# Fitting an antibody to a DUF5615 domain

How do you cover a surface where long, positively charged side chains sit beside exposed aromatic rings? The charges need polar partners to replace the water they lose, while the rings need nonpolar cover. That is the problem this bacterial DUF5615 domain-containing protein poses for an antibody Fv. All structures and binding effects here are predicted by computation, and none has been measured.

Target: MKILFDEDVPWKLFRWFPHHDVQSVVGREWGGVKNGALLQLIEQEGFDVFLTGDKNMSDQQRLSGRPFAVLVLSAINWPVIRPHVSKRVAAIESSGPGTVTVVECGEFQKRRR

Starting Fv: VH: EVQLLESGGGLVQPGGSLRLSCAASGFTFSGLFMSWVRQAPGKGLELVSDILSDDYGTATYYSDSVKDRFTISRDDSKNTLYLQMNSLRAEDTAVYYCTVETDDDDVYWGQGTLVTVSS VL: DIQLTQSPSSLSASVGDRVTITCRASQSSSSSDGGEAHWYQQKPGKAPKLLIYRTSTLQSGVPSRFSGSGSGTDFTLTISSLQPEDFATYYCQHLGSGHGTFGGGTKVEIK

A model of the two together, with the target as the first chain:
Amino acid sequence: MKILFDEDVPWKLFRWFPHHDVQSVVGREWGGVKNGALLQLIEQEGFDVFLTGDKNMSDQQRLSGRPFAVLVLSAINWPVIRPHVSKRVAAIESSGPGTVTVVECGEFQKRRR
Amino acid sequence: EVQLLESGGGLVQPGGSLRLSCAASGFTFSGLFMSWVRQAPGKGLELVSDILSDDYGTATYYSDSVKDRFTISRDDSKNTLYLQMNSLRAEDTAVYYCTVETDDDDVYWGQGTLVTVSS
Amino acid sequence: DIQLTQSPSSLSASVGDRVTITCRASQSSSSSDGGEAHWYQQKPGKAPKLLIYRTSTLQSGVPSRFSGSGSGTDFTLTISSLQPEDFATYYCQHLGSGHGTFGGGTKVEIK
């Protein structure tokens, strides 16, 4: 899959996708692009998945007609989500075009040492 | 502080096997991204393999040059990373480095262990 | 897989010079855009040391004369005023779809 990480997604997550093409909004220099224009760029560049922590994306509905999935992370703090990422990789890999899904990644009630 | 120490290198004949170890100290090993990187004499750096684990699963990667011959593994209770190398070839001759990427966005390297594959 | 072409393969410069090393990701059309890169310094007989994390973030303890930049397929390491201790070989490592492929290295010699 061709996967785009939004600016707020911890980049270290890409380590869990060793067989996918992972790129970032930062690496593309698309920072500051408004959501409507960003969604158009994602489509034009042939991405399969857009991964974001922006919960407003889950409420911005017209995504069902697009040729890519939008996945909204429930948490973006890396130490919080690091222990739980592998459980969610399958959900990300199985996402379908035109879907908007909240991915419960890093559901930690309390970080324990 | 953060220390990585490779061991298990040596001289081996083509077709032979070796197991490399990387003992880690001075940090919490569990859950960190770790790699084996090799450097043939007088040559550049080459990624060999990666491993990443969390509480629920493990992801590994192998370069095409070592796929199906080398196996990366880790024992978090012993704070140790391993590389099992089978069907060794002359082109596998290199210094093998262990690396770790920390949550503080740093990458540490061991001093390396030399593997020589020669008849 | 990504190929990284690093240039130049070697260079000679005087103390105080501005030095620029480039790294270009190519091959596998999906990997030619949107990636990132680490930069490492390696001195003879020593393991590599991370200088730049994710294209542009300077590591703690690394002198401010080192900087990284780049976008898309092209990444640059700059040494703004070369010092005698900067004699070393420098490597880029692609991040993302390339899965940590290294460039061929650039040997920097001080005149």
């Amino acid at each position: 899959m061709k996967i785009l990480f939004d600016e707020d997604v911890p980049w270290k997550l890409f380590r869990w996708f060793p067989h996918h093409d992972v790129q970032s909004v930062v690496g593309r220099e698309w920072g500051g692009v408004k959501n409507g224009a960003l969604l158009q760029l994602i489509e034009q560049e042939g991405f399969d998945v857009f991964l974001t922590g922006d919960k407003n994306m889950s409420d911005q509905q017209r995504l069902s007609g697009r040729p890519f999935a939008v996945l909204v992370l429930s948490a973006i703090n890396w130490p919080v989500i690091r222990p739980h990422v592998s459980k969610r990789v399958a959900a990300i890999e199985s996402s379908g075009p035109g879907t908007v899904t909240v991915v419960e990644c890093g559901e930690f009630q309390k970080r324990r040492r | 502080e953060v220390q990585l120490l490779e061991s298990g290198g040596g001289l081996v004949q083509p077709g032979g096997s070796l197991r490399l170890s990387c003992a880690a100290s001075g940090f919490t090993f569990s859950g960190l991204f770790m790699s084996w990187v090799r450097q043939a004499p007088g040559k550049g750096l080459e990624l060999v393999s990666d491993i990443l684990s969390d509480d629920y699963g493990t992801a590994t990667y192998y370069s095409d040059s070592v796929k199906d011959r080398f196996t990366i593994s880790r024992d978090d209770s012993k704070n140790t990373l391993y590389l099992q190398m089978n069907s060794l070839r002359a082109e596998d001759t290199a210094v093998y480095y262990c690396t770790v990427e920390t949550d503080d966005d740093d990458v540490y390297w061991g001093q390396g262990t030399l593997v020589t594959v020669s008849s | 897989d990504i190929q990284l072409t690093q240039s130049p393969s070697s260079l000679s410069a005087s103390v105080g010079d501005r030095v620029t090393i480039t790294c270009r990701a190519s091959q596998s059309s999906s990997s030619s855009d949107g990636g990132e890169a680490h930069w490492y310094q390696q001195k003879p007989g020593k393991a590599p040391k991370l200088l730049i994390y994710r294209t542009s973030t300077l590591q703690s303890g690394v002198p401010s004369r080192f900087s990284g930049s780049g976008s898309g397929t092209d990444f640059t390491l700059t040494i703004s005023s070369l010092q005698p201790e900067d004699f070393a070989t420098y490597y880029c490592q692609h991040l993302g779809s390339g899965h940590g492929t290294f460039g061929g290295g650039t040997k920097v010699e001080i005149k």

H: and L: mark the binder's heavy and light chains, and unprefixed residues belong to the target. Numbering is sequential along each chain. Each variant is built on and compared with the current lead, initially the starting Fv.

## Variant 1

H:F33M+L:S97T is inferior by the score. In the current lead, H:F33 rests against R15 and L:S97 against D21. The variant cannot be placed reliably on the target, so the cause is unclear.

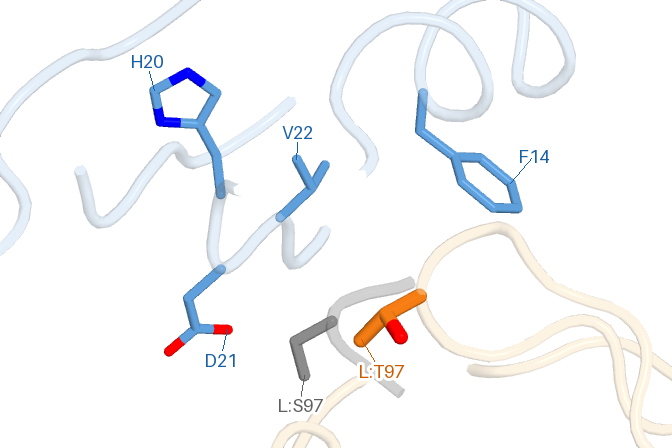
L:S97T near F14, H20, D21 and V22, with the old side chain gray, the new one orange and target residues blue. These views use one predicted model apiece and draw its polar contacts as dashes; the text goes by what most predictions agree on, which may be fewer bonds.

## Variant 2

H:T28N+H:T58G+H:D103N scores as far inferior. The threonines contribute little contact, but H:D103 in CDR-H3 hydrogen-bonds to W78 and forms a salt bridge with R82. Losing that charge is the likeliest cause, though no dependable model of the new complex confirms it.

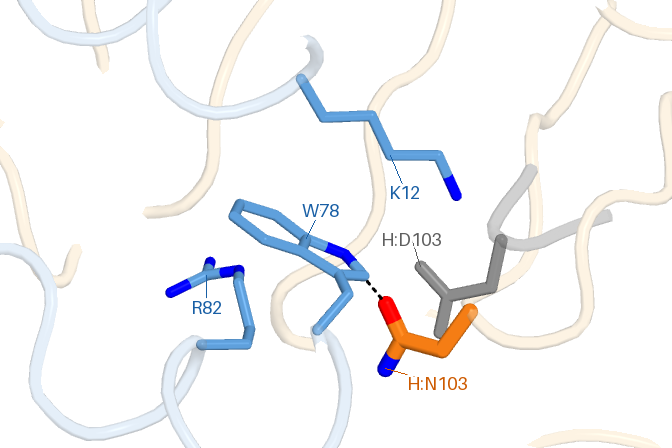
H:D103N with K12, W78 and R82.

## Variant 3

With H:E101R+L:S97D, the score is far inferior. H:E101 pairs with both K12 and R15, and L:S97 touches D21, so both changes would bring like charges together. Repulsion is plausible, but the new geometry is uncertain.

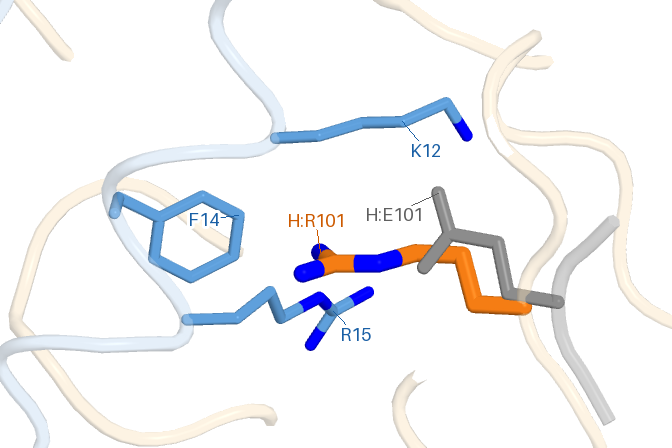
H:E101R with K12, F14 and R15, the variant overlaid on the earlier pose.

## Variant 4

L:D33Y+L:G100L comes out about level. The CDR-L1 aspartate's salt bridge to R28 gives way to a tyrosine grazing V22, while the leucine only brushes R15. That salt bridge appears dispensable, but neither change is kept.

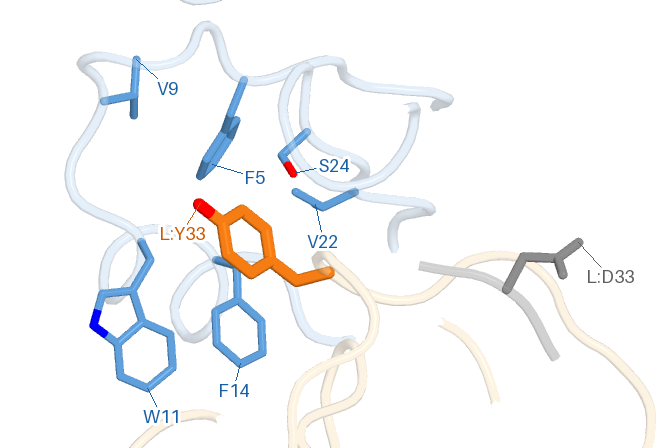
L:D33Y with W11, F14, V22 and S24, the old binder overlaid on the new pose.

## Variant 5

L:G35E+L:G96L+L:H99W proves inferior by the score. L:G35 lies near G27, L:G96 skims W11, F14 and V22, and L:H99 leans on P18. Larger side chains may crowd these spots, although the variant has no trustworthy placement to inspect.

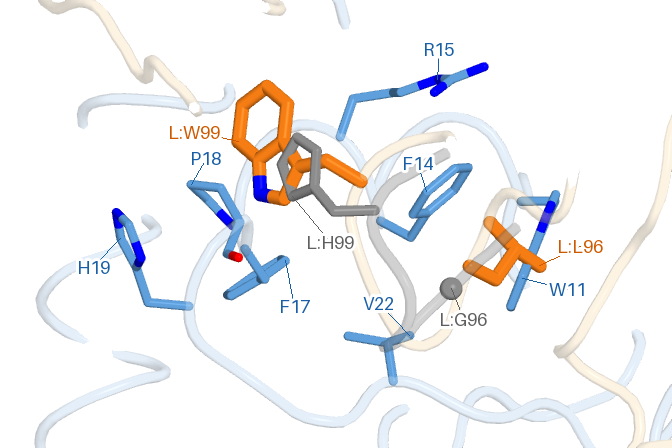
L:H99W+L:G96L with W11, F14, P18 and V22, the variant overlaid on the earlier pose.

## Variant 6

H:L52W+H:G57T is far superior by the score and becomes the current lead. In CDR-H2, tryptophan covers R15 and W16 as leucine did, but its broad ring probably suits the flat guanidinium and indole groups better. H:T57 trades glycine's backbone hydrogen bond to S86 for packing against W16, and neighboring H:Y56 gains a hydrogen bond to H84. Either change could contribute.

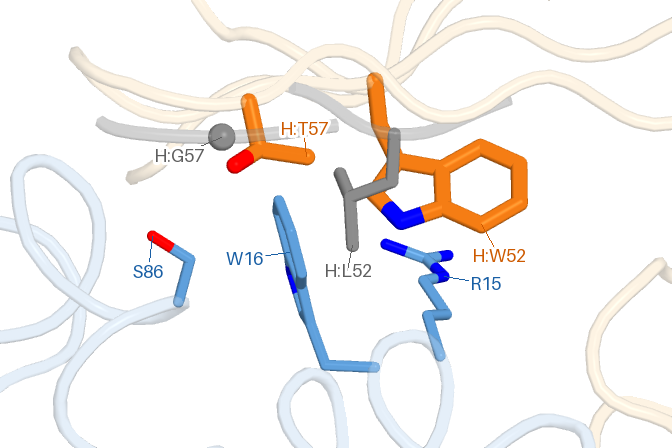
H:L52W+H:G57T with R15, W16 and S86.

## Variant 7

By the score, H:W52L+H:D105H is inferior. Leucine still reaches R15 and W16, but histidine offers K12 a hydrogen bond in place of a salt bridge, and H:E101 also loses its pairing with K12. Both the smaller packing surface and the poorer charge match may matter.

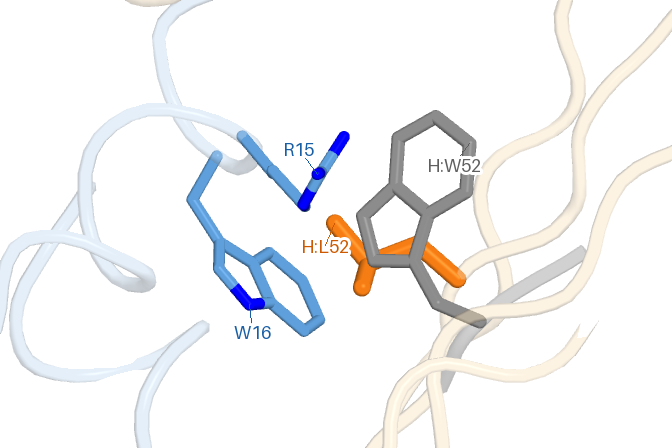
H:W52L with R15 and W16.

## Variant 8

H:S30D+H:F33M earns an inferior score. In CDR-H1, the aspartate keeps the backbone hydrogen bond to R82 and adds a salt bridge, while methionine takes over the contact with R15. These contacts do not explain the decline.

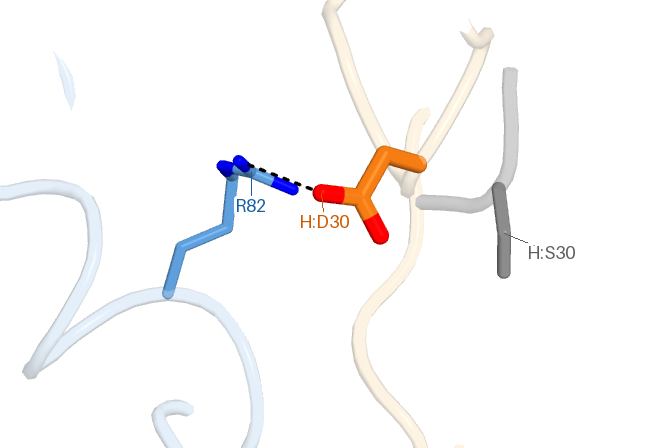
H:S30D beside R82.

## Variant 9

H:F33M+H:W52L is far inferior by the score. Both positions still touch R15, but neither now offers it an aromatic face. H:T57 also leaves W16, and H:E101 loses its salt bridge to K12, suggesting that removing both rings loosens the surrounding fit.

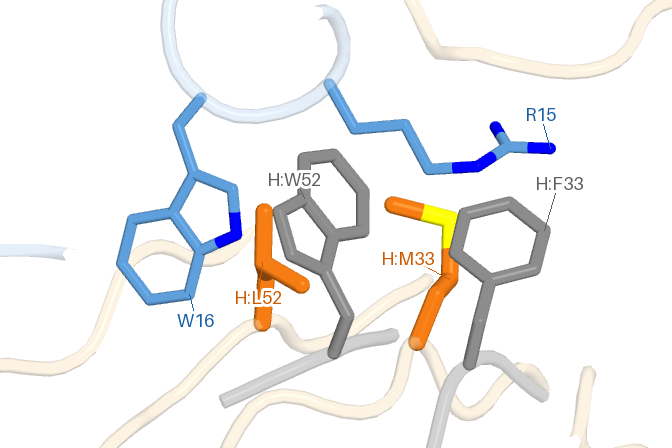
H:W52L+H:F33M with R15 and W16.

## Variant 10

For H:G31P+H:E101F, the score is far inferior. Proline makes a backbone hydrogen bond to R82, which glycine only grazed. Phenylalanine settles against W11 but gives up the salt bridges to K12 and R15, and CDR-H2 loses some contact with W16. The added hydrophobic packing apparently cannot repay these losses.

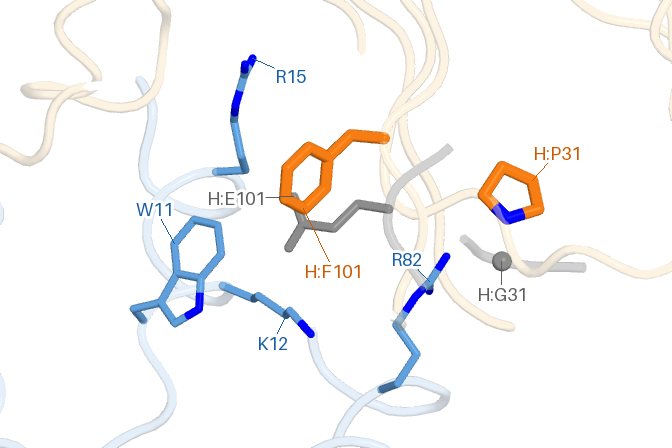
H:E101F+H:G31P with W11, K12, R15 and R82.

## Variant 11

L:D33S+L:L95F roughly ties with the current lead and is not kept. Serine brushes Q23 where aspartate brushed G27. In CDR-L3, phenylalanine meets W11 and F14 more fully than leucine, yet the pair brings no evident benefit.

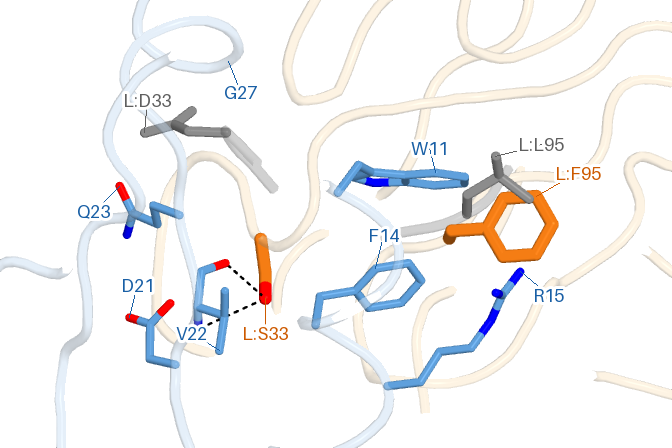
L:L95F+L:D33S with W11, F14, Q23 and G27.

## Variant 12

The score rates H:F33R+H:Y56W+L:S29R far inferior. H:R33 puts a positive charge against R15, where a neutral ring sat. H:W56 retains contact with K87 but loses tyrosine's packing and hydrogen bond with H84. Both are plausible costs, whereas light-chain position 29 has no stable contact before or after.

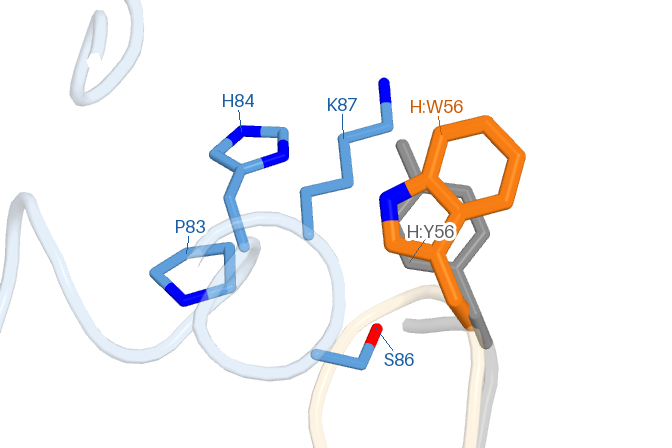
H:Y56W with P83, H84, S86 and K87.

## Variant 13

H:F33M+L:H38Q+L:T55I is superior by the score, and all three changes carry forward. L:I55 in CDR-L2 gives V26 a nonpolar partner where threonine made no lasting contact. Methionine stays against R15, and light-chain position 38 remains off the interface. Elsewhere, H:D50 gains a salt bridge to R15, and L:G34 and L:E36 gain hydrogen bonds to S24.

H:F33M also appears in three inferior variants, so the light-chain changes may supply the benefit, though neither is tested alone.

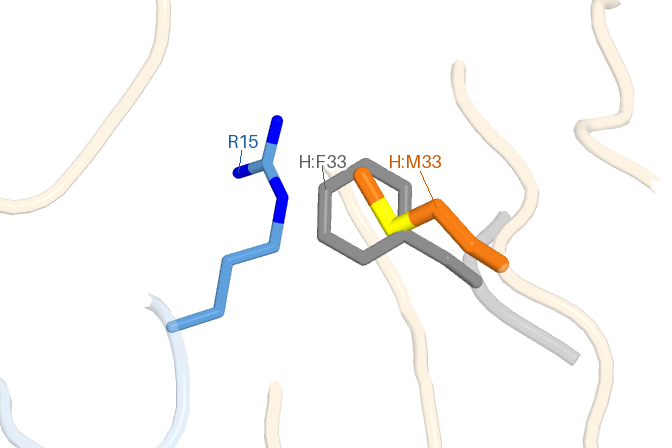
H:F33M beside R15.

## Variant 14

H:D55Q+L:G34A turns out far inferior by the score. Glutamine keeps the backbone hydrogen bond to P83 but loses the packing there. Alanine touches G27 instead of making glycine's backbone bond to S24. L:R54 also releases the backbone of E7 and V9, and L:D33 releases R28. The added methyl may displace the light chain, though the heavy-chain change could share the blame.

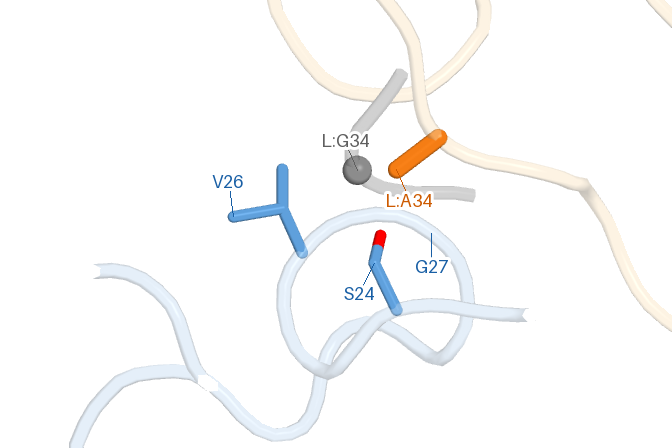
L:G34A with S24, V26 and G27, the old binder overlaid on the new pose.

## Variant 15

L:G98I+H:L32Q leaves the score essentially unchanged, so the current lead stays. Glutamine skims R82 just as leucine did. Isoleucine reaches P18, whereas glycine only brushed F14 and R15. Gains here and around R82 may be offset by lost contacts with S86 and R28.

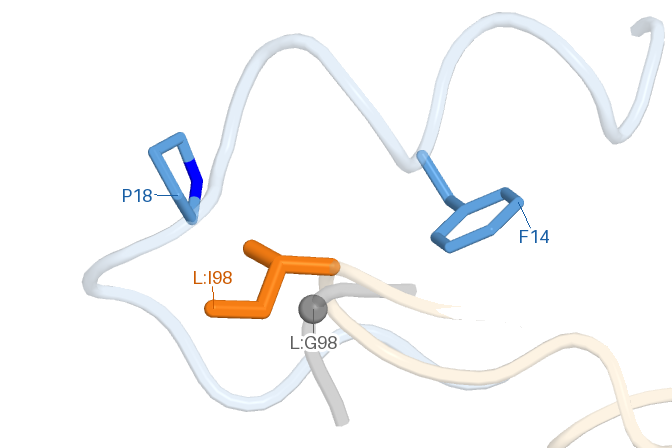
L:G98I with F14 and P18.

## Variant 16

H:Y56E+H:D105H+L:L95A scores as inferior. Glutamate gains a salt bridge to K87 but abandons H84, and histidine gives up the salt bridge to K12. Alanine keeps the F14 contact and the backbone bond to W11, but no longer covers that tryptophan. The new charge pair seems insufficient compensation.

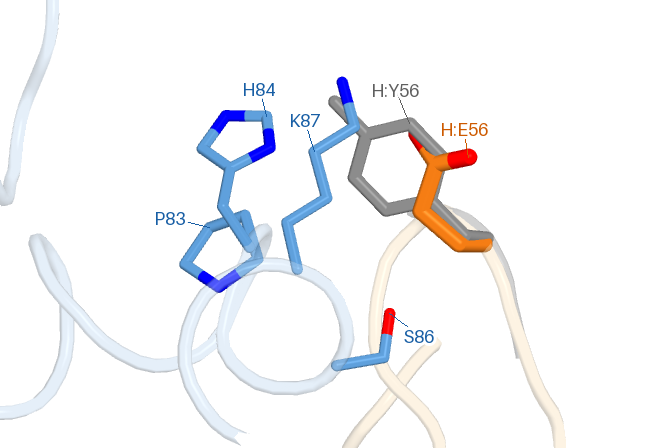
H:Y56E with P83, H84, S86 and K87.

## Variant 17

H:V107D+L:G96A is superior by the score and is kept. Heavy-chain position 107 makes no stable target contact either way, and alanine grazes F14 as glycine did. H:D103 gains packing against R82, while L:D33 loses its salt bridge to R28. The direct contacts leave the improvement unexplained, though an effect on loop shape or overall charge is possible.

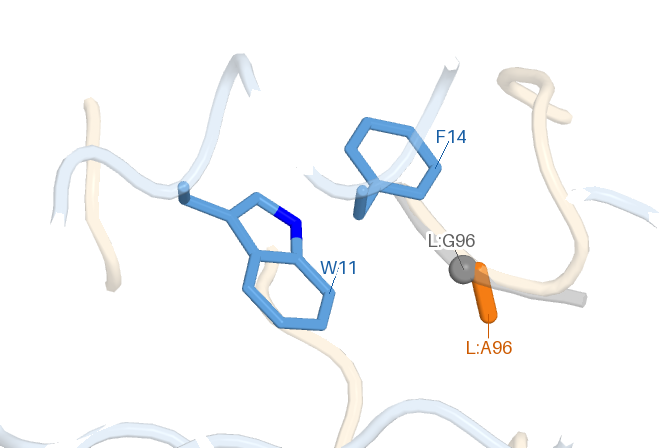
L:G96A with W11 and F14.

## The resulting design

Variant 17 is the best overall and is far superior to the start by the score, with a confidently predicted interface. It carries H:F33M+H:L52W+H:G57T+H:V107D+L:H38Q+L:T55I+L:G96A.

Final Fv: VH: EVQLLESGGGLVQPGGSLRLSCAASGFTFSGLMMSWVRQAPGKGLELVSDIWSDDYTTATYYSDSVKDRFTISRDDSKNTLYLQMNSLRAEDTAVYYCTVETDDDDDYWGQGTLVTVSS VL: DIQLTQSPSSLSASVGDRVTITCRASQSSSSSDGGEAQWYQQKPGKAPKLLIYRISTLQSGVPSRFSGSGSGTDFTLTISSLQPEDFATYYCQHLASGHGTFGGGTKVEIK

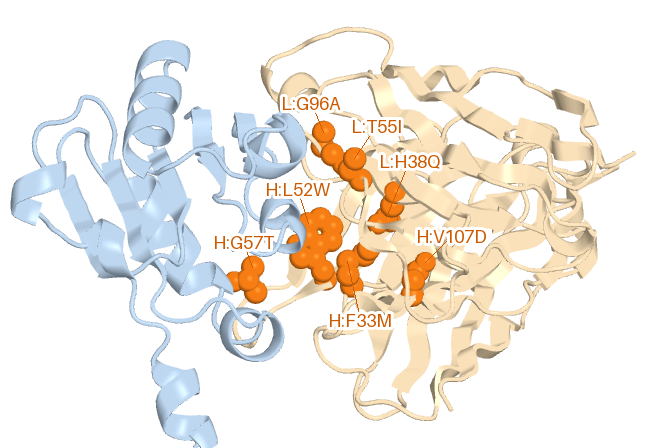
The final complex, with the target pale blue, the binder pale orange and side chains that differ from the start as orange spheres.

## What this target wants

The predictions favor acidic partners for the basic residues: H:D50 for R15, H:D103 for R82 and H:D105 for K12. They also favor keeping H:E101, although its salt bridges are absent from the final model. For packing, they prefer a broad aromatic ring, H:W52, against R15 and W16, with H:Y56 against H84 and K87. Between these, H:D54 hydrogen-bonds to V85 and S86.

On the light chain, the favored pattern is nonpolar cover from L:I55 on V26 and L:L95 on W11 and F14, with small residues at L:G34 and L:A96. Hydrogen bonds from L:G34 and L:R54 to the target's backbone look worth preserving.

Because the changes come in groups, these preferences remain inferences. The predictions argue against positive charge near K12 and R15, against neutralizing the CDR-H3 acids, and against trading an established fit for an extra salt bridge or more bulk.